# Mutating a minibinder against a Burkholderiales DUF4440 protein

The target is a DUF4440 domain-containing protein from Burkholderiales, and the sequence used here may represent one domain of it. Its binding site spans strands, loops and part of a helix, mixing hydrophobic, polar and charged residues.

Target sequence: MNDERHDREVIRQLEDERYTAMLRKDIATLTRLLNERLIYMHSSGVTDTKESYVDGLRSGLWNYRRIERSDVRIEVQGDIALVFAKLAIELMSNDKLKSFEARVLAVWYRKRDGWQLTAVHSGALPPSP

The starting binder is a helical miniprotein of 63 residues: MLTPRQQSIFRALQRRVYKLQQQYEAGKISYEEMWRKMREFVQKYDDDDDDDLVDLMLAFILI

This is the structural model for those sequences.
């Protein structure tokens, strides 16, 4: 029986690695972490596969400067881990710093070679008053 | 919050993104062209103001 506390710590570390790779556009790391059947659903409803998501990062579609996570909750049940978080995101647009908030759900599946990210859904939050 | 005009523009973005995705899935435009056209929609409003609408539209397409 897997220790859920151990699994949560592994998932926390994998999430750190994933976000660092996203910010640095580290395609090799993301290719290792992403499941071949990844479904990445953006807040607009646009949906990426592993291949199209990696292509988007490589080409610079998402040019983030900072992503901070808060309110992180990791739920592990057997071979599935659900990660809920709030994101604070910064990017530059037309020489202006833009900031956004979102809520995200990430789903990790335990595979023979370690956990792999299999689904993501993000929802943009309205700007604060 | 968004004015009625700004809300209408945001709904237009939602419809635009939906149609662009359908065109991409049908092979009529490339993946890069789909994202470029979404960004161009938002860029039309960059000169209007640095207001909540542009921020919301950017969050919508980029997150």
């Amino acid at each position: 029986m897997n220790d859920e506390r151990h699994d949560r710590e592994v998932i926390r570390q994998l999430e750190d690695e994933r976000y660092t790779a996203m910010l640095r556009k580290d395609i090799a790391t993301l290719t290792r972490l992403l499941n071949e059947r990844l479904i990445y659903m953006h807040s607009s409803g646009v949906t990426d596969t592993k291949e199209s998501y990696v292509d988007g990062l490589r080409s610079g579609l998402w040019n983030y400067r900072r992503i901070e996570r808060s309110d992180v909750r990791i739920e592990v049940q057997g071979d599935i881990a659900l990660v809920f978080a709030k994101l604070a995101i910064e990017l530059m647009s037309n020489d202006k710093l833009k900031s956004f908030e979102a809520r995200v759900l990430a789903v990790w599946y335990r595979k023979r070679d370690g956990w792999q990210l299999t689904a993501v859904h993000s929802g943009a939050l309205p700007p604060s008053p | 919050m968004l004015t009625p005009r700004q809300q209408s523009i945001f709904r237009a973005l939602q419809r635009r993104v939906y149609k662009l995705q359908q065109q991409y899935e049908a092979g009529k435009i490339s993946y890069e062209e789909m994202w470029r056209k979404m960004r161009e929609f938002v860029q039309k409003y960059d000169d209007d103001d640095d207001d909540d609408l542009v921020d919301l539209m950017l969050a919508f397409i980029l997150i």

All structures and outcomes here come from computed assessments of the interface, not from binding measurements. Each design is made from, and compared with, the best one so far, called the working design.

## Design 1: Ile63Ala

The binder's last residue, Ile63, rests against target Ile89, Phe100 and Ala102, while its backbone hydrogen-bonds to His42 and Ser122. With alanine here, the design ranks higher and becomes the working design.

Ala63 gives up those contacts except the bond to target His42, and gains a backbone-to-backbone bond with Ser43. A smaller side chain probably lets the terminus settle against that loop.

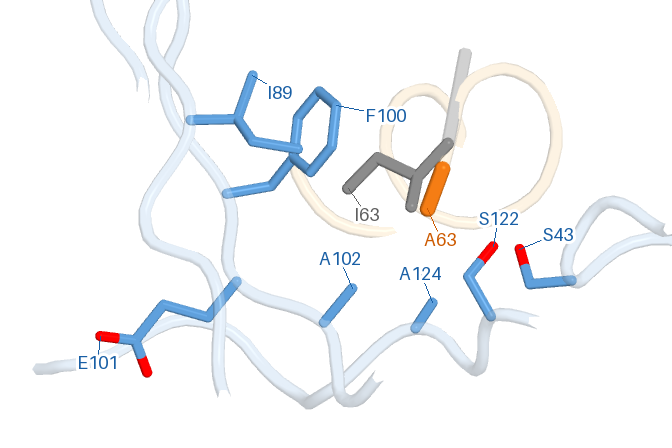
Ile63Ala, with the old side chain in gray, the new one in orange, and target residues including Ser43, Ile89 and Phe100 in blue. Here and below, any dashes link polar atoms that lie close in one sampled model; only those that persist from model to model count as bonds in the text.

## Design 2: Tyr31Val

Tyr31, in the binder's second helix, lies against target Asp48, Ser52 and Leu61 and hydrogen-bonds to Asp48 and the Ser52 backbone. Valine is predicted to be very harmful.

Val31 touches only target Ser52. It appears too short to span this patch, and it has no hydroxyl to offer. Tyrosine stays.

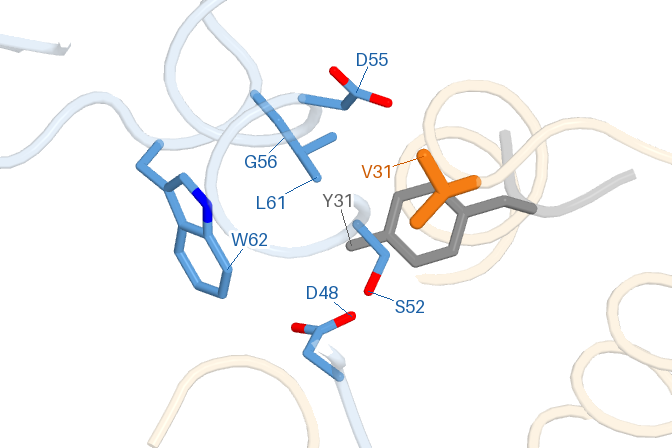
Tyr31Val beside target Asp48, Ser52 and Leu61.

## Design 3: Ala59Gly

In the binder's third helix, Ala59 contacts target Phe100 and bonds through its backbone to Ser43. The modelled interaction gets stronger with glycine, which is carried forward.

Gly59 only grazes target Ser43, Phe100 and Ala124, but binder Val54 now meets target Lys98, and binder Asp55 bonds to the target's Ser99 backbone. Removing the methyl group may let the helix seat better along this strand.

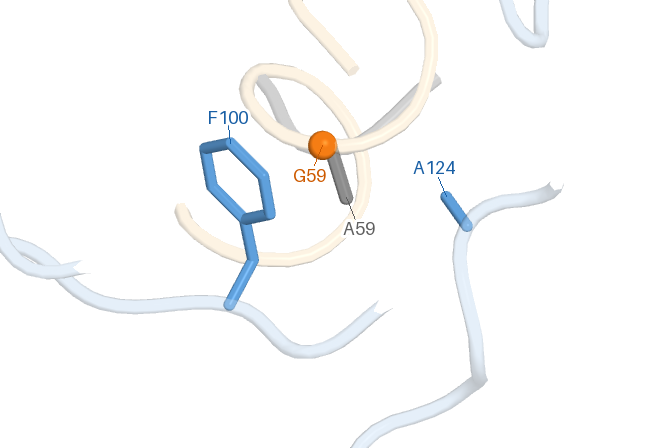
Ala59Gly next to target Phe100 and Ala124.

## Design 4: Gln21Ile and Phe60Tyr

Gln21, in the binder's first helix, touches target Val46 and hydrogen-bonds to the Gly45 backbone. Binder Phe60 lies against target Ser43 and Ser44, sharing a backbone bond with the latter. Isoleucine and tyrosine together are predicted to be helpful, and both join the working design.

Ile21 covers target Gly45 and Val46, while Tyr60 retains the Ser44 contacts. Binder Met34 also reaches target Val46, and binder Asp48 pairs with target Lys96. A more hydrophobic setting for Val46 may help, but neither mutation can be credited alone.

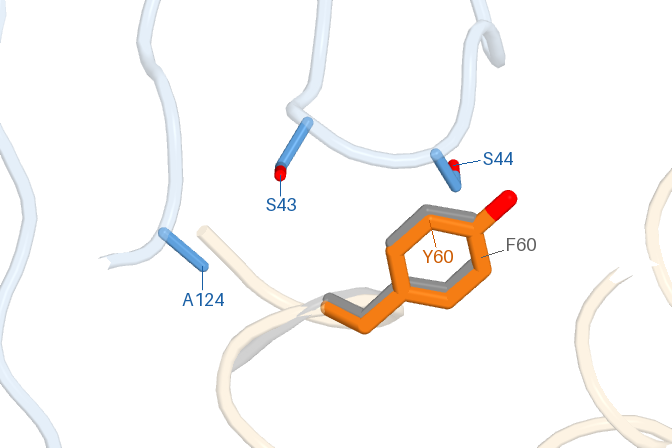
Phe60Tyr with target Ser43, Ser44 and Ala124.

## Design 5: Asp55Asn

Asp55, in the binder's third helix, touches target Ser99 and hydrogen-bonds to its backbone. The asparagine version ranks about the same and is not adopted.

Asn55 makes the same contacts, suggesting that this interaction does not depend on a negative charge.

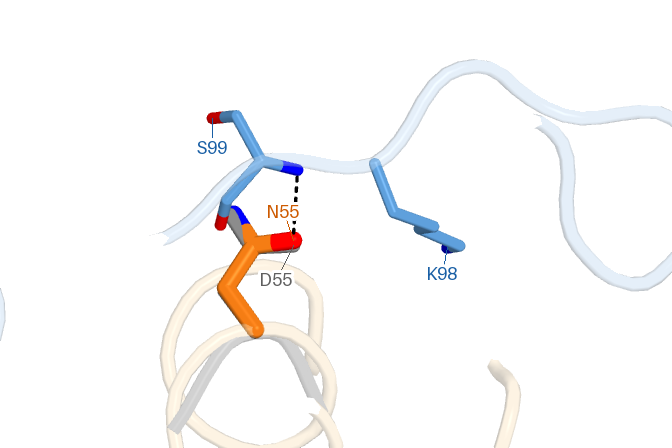
Asp55Asn alongside target Lys98 and Ser99.

## Design 6: Tyr31Lys and Glu33Gln

Binder Tyr31 spans target Asp48, Ser52 and Leu61, whereas Glu33, on the same binder helix, has no lasting contact with the target. The double mutant is predicted to bind more weakly and is set aside.

Lys31 forms a salt bridge with target Asp48 and hydrogen-bonds to Ser52 and the Thr47 backbone, but leaves Leu61. Binder Gln33 remains unengaged. Losing the aromatic ring is the likelier cause, though this pair does not isolate it.

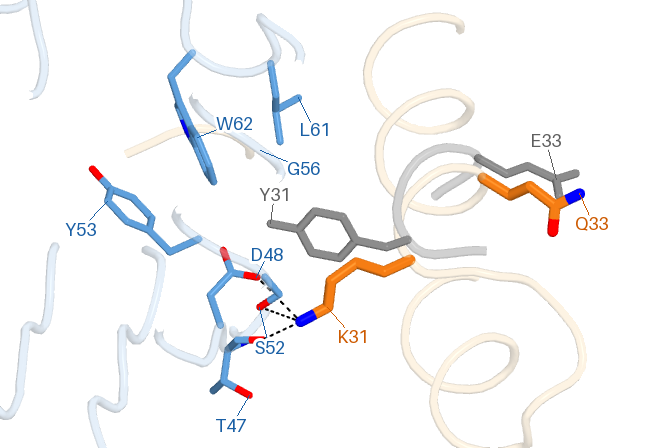
Tyr31Lys and Glu33Gln, with target Thr47, Asp48, Ser52 and Leu61.

## Design 7: Asp51Arg and Asp55Asn

On the binder's third helix, Asp51 forms a salt bridge with target Lys98, and Asp55 bonds to the target's Ser99 backbone. This combination ranks far lower and is dropped.

The binder cannot be placed reliably, so its new contacts are unknown. Since Asp55Asn alone changes little, suspicion falls on Arg51, whose positive charge may repel target Lys98.

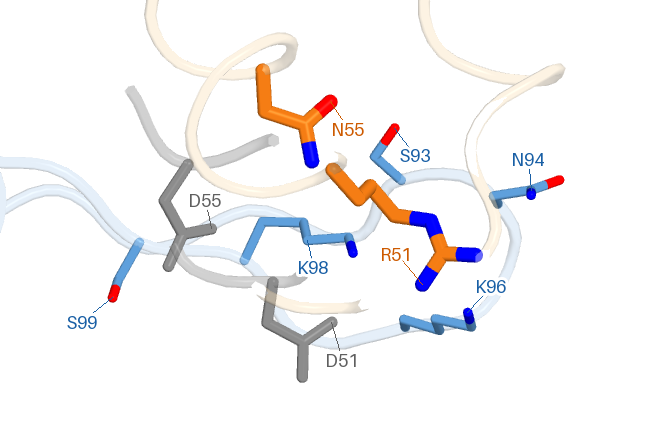
Asp51Arg and Asp55Asn laid onto the earlier design's pose, near target Lys96, Lys98 and Ser99.

## Design 8: Arg39Phe

From the binder's second helix, Arg39 hydrogen-bonds to the backbone of target Leu61. Phenylalanine makes the modelled interaction weaker, so arginine remains.

Phe39 merely brushes Leu61, and the salt bridge between binder Asp51 and target Lys98 disappears. The ring cannot donate the hydrogen bond, which may help hold the binder in position.

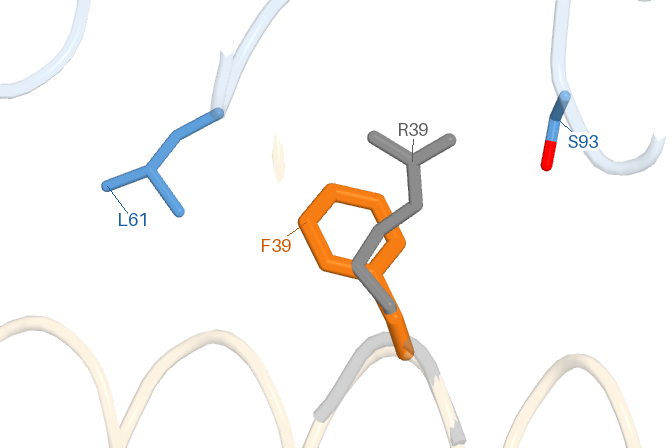
Arg39Phe near target Leu61 and Ser93.

## Design 9: Tyr31Lys and Gln43Glu

Both mutations lie in the binder's second helix, where Tyr31 engages target Asp48, Ser52 and Leu61, and Gln43 has no consistent partner on the target. The pair is predicted to be harmful and is not kept.

Lys31 again bonds to target Thr47, Asp48 and Ser52, while binder Glu43 reaches target Asn94. Salt bridges from binder Asp48 and Asp51 to target Lys96 and Lys98 are lost. The added contacts apparently do not make up for these and the missing ring.

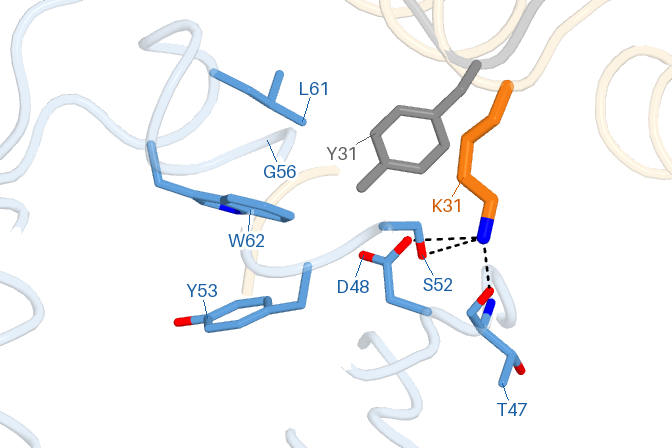
Tyr31Lys among target Thr47, Asp48, Ser52 and Leu61.

## Design 10: Gln43Glu

Here binder Gln43, which makes no regular target contact, changes alone. The ranking is essentially unchanged, and the working design keeps glutamine.

Glu43 only skims target Asn94, so the position seems peripheral. This points to Tyr31Lys as the costly part of the previous design.

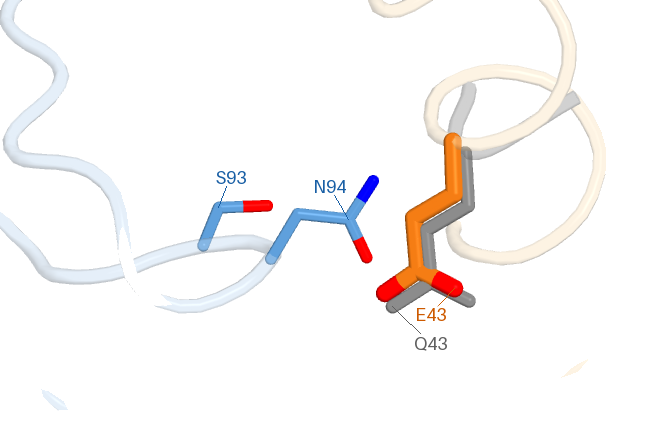
Gln43Glu with target Ser93 and Asn94.

## Design 11: Tyr31Lys

Lysine now replaces binder Tyr31, the partner of target Asp48, Ser52 and Leu61, with no accompanying mutation. The design ranks lower, and tyrosine is retained.

Lys31 makes its salt bridge to target Asp48 and its bonds to Thr47 and Ser52, yet misses Leu61. These polar contacts may explain why lysine costs less than valine, while only tyrosine, of the three, supplies both hydrogen bonding and a broad packing surface.

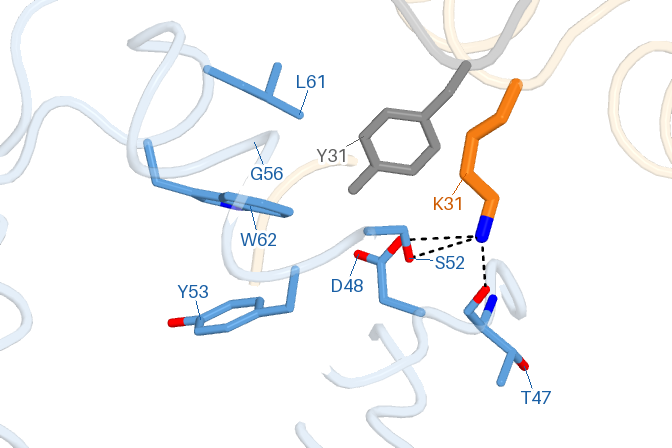
Tyr31Lys with target Thr47, Asp48, Ser52 and Leu61.

## Design 12: Trp35Arg and Asp55Asn

Trp35, in the binder's second helix, nestles among target His42, Val46, Leu61 and Trp62, and binder Asp55 contacts target Ser99. Changing both is predicted to be harmless but brings no gain, so neither is carried forward.

Arg35 still lies against target Val46 and Leu61 and adds a salt bridge to target Asp48, while Asn55 preserves the Ser99 bond. Arginine's long stem and charged tip plausibly offset the lost aromatic contacts.

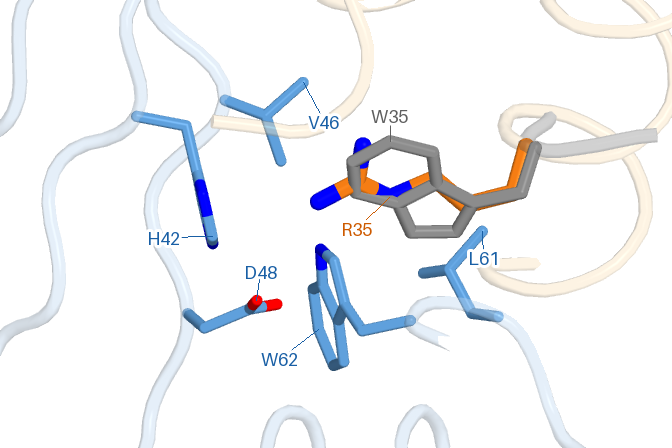
Trp35Arg amid target His42, Val46, Asp48, Leu61 and Trp62.

## Design 13: Ala63Gly

In the working design, the terminal Ala63 touches target Ala124 and makes backbone bonds to His42 and Ser43. With glycine, predicted binding is much weaker, so alanine stays.

Gly63 keeps the bonds but loses target Ala124, and neighbouring binder Leu62 loses its bond to target Tyr64. Alanine may be the best fit of the sizes tried, less bulky than isoleucine but better able than glycine to steady the terminus.

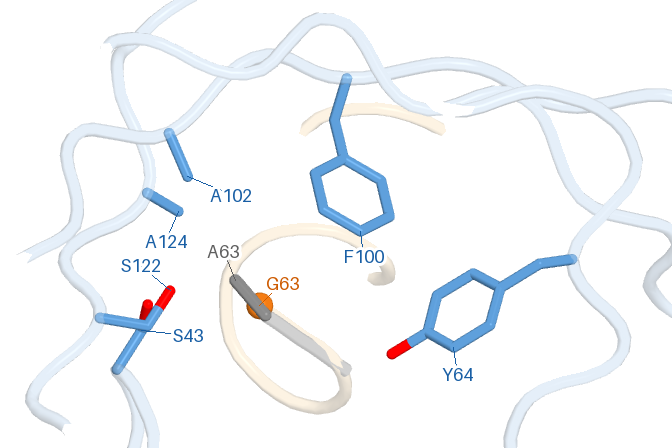
Ala63Gly near target Ser43, Tyr64 and Ala124.

## Design 14: Arg39Phe and Asp55Asn

Binder Arg39 and Asp55 hydrogen-bond to the target backbone at Leu61 and Ser99, respectively. The double mutant ranks lower and is discarded.

Phe39 now rests on Leu61 without bonding to it, and Asn55 holds on to Ser99. The result resembles Arg39Phe alone, suggesting that hydrophobic contact does not replace the arginine's hydrogen bond.

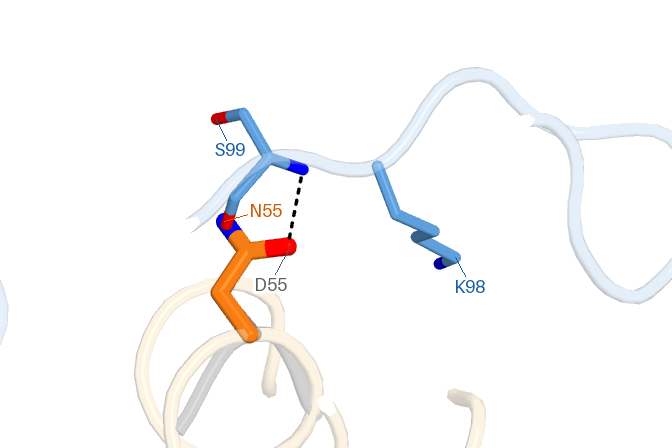
Asp55Asn beside target Lys98 and Ser99.

## Design 15: Tyr60Thr

Late in the binder's third helix, Tyr60 leans on target Ser44, and their backbones share a hydrogen bond. The modelled interaction gets far weaker with threonine, which is rejected.

Thr60 keeps that bond and adds one to target Ser43, but the packing on Ser44 is gone, and binder Leu62 loses target Tyr64 and Phe100. An aromatic ring may be needed to seat this end of the helix, and a β-branched residue also tends to suit helices poorly.

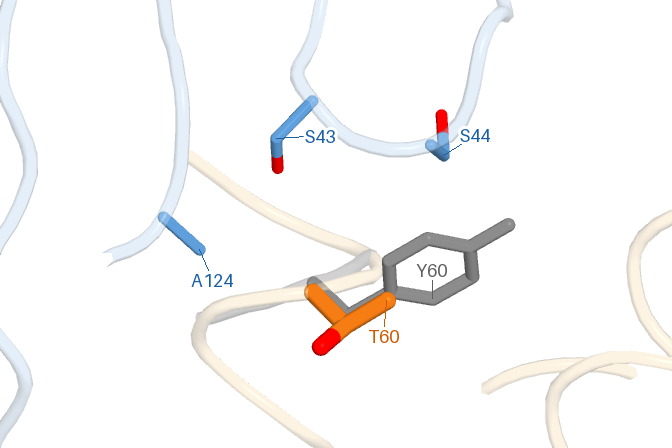
Tyr60Thr next to target Ser43, Ser44 and Ala124.

## Design 16: Gly59Phe

Binder Gly59 makes only glancing contact with target Ser43, Phe100 and Ala124. Phenylalanine ranks much lower, leaving glycine in place.

Phe59 contacts all of these, plus target Ala102 and Gly123. However, binder Asp55 loses its bond to target Ser99, and binder Leu62 loses its bond to target Trp62 and its contact with Phe100. The ring probably wedges the helix out of position, consistent with glycine also outranking alanine.

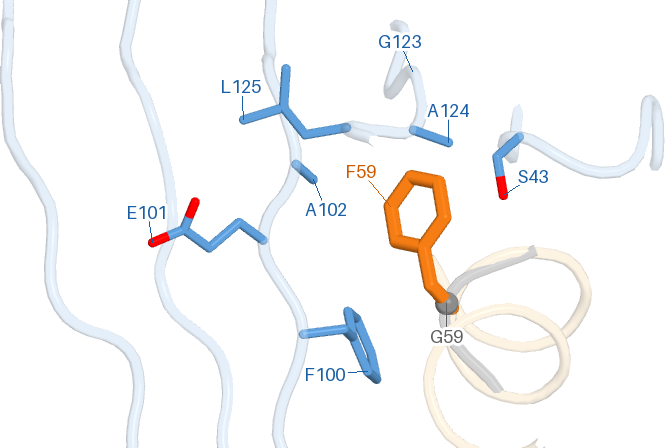
Gly59Phe among target Ser43, Phe100, Ala102, Gly123 and Ala124.

## Design 17: Leu58Gln

Leu58, in the binder's third helix, sits against target Lys98 and Phe100. Glutamine is predicted to be harmful and is not taken up.

Gln58 touches the same residues, so its own contacts do not explain the drop. A polar amide probably suits the phenyl ring and lysine stem less well, and binder Asp48 and Asp51 also lose their salt bridges.

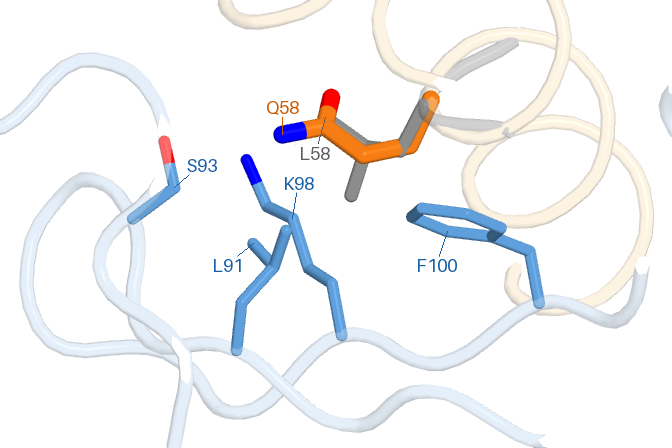
Leu58Gln with target Leu91, Lys98 and Phe100.

## The final design

The best overall is design 4, which carries Gln21Ile, Ala59Gly, Phe60Tyr and Ile63Ala. It ranks far higher than the starting binder, and its interface is predicted with confidence.

Final sequence: MLTPRQQSIFRALQRRVYKLIQQYEAGKISYEEMWRKMREFVQKYDDDDDDDLVDLMLGYILA

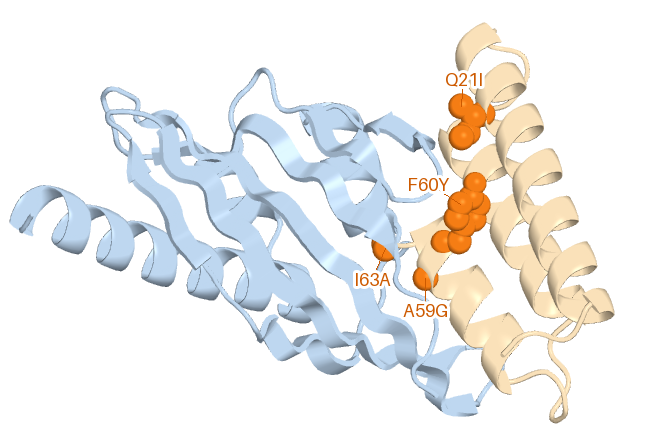
The final complex, with the target in pale blue, the binder in pale orange, and side chains that differ from the start as orange spheres.

## What this target wants from a binder

The predictions favor a closely fitted binder C-terminus, with glycine at 59, an aromatic residue at 60 and alanine at 63. In this arrangement, the backbone of binder residues 60, 62 and 63 bonds to target His42, Ser43, Ser44, Trp62 and Tyr64.

They also favor tyrosine at binder position 31, across target Asp48, Ser52 and Leu61, a hydrogen-bond donor such as arginine at 39, and a hydrophobic residue at 58 against target Phe100. Binder Ile21, Met34 and Trp35 surround target Val46, while acidic binder residues at 46, 48 and 51 complement target Lys96 and Lys98. There is room for glutamate at binder position 43, asparagine at 55 and, at least alongside that asparagine, arginine at 35.

The predictions argue against bulk at binder position 59, threonine at 60, glycine or isoleucine at 63, valine or lysine at 31, phenylalanine at 39, glutamine at 58 and, probably, a positive charge at 51. They favor the fit of the whole interface over extra contacts at any single residue.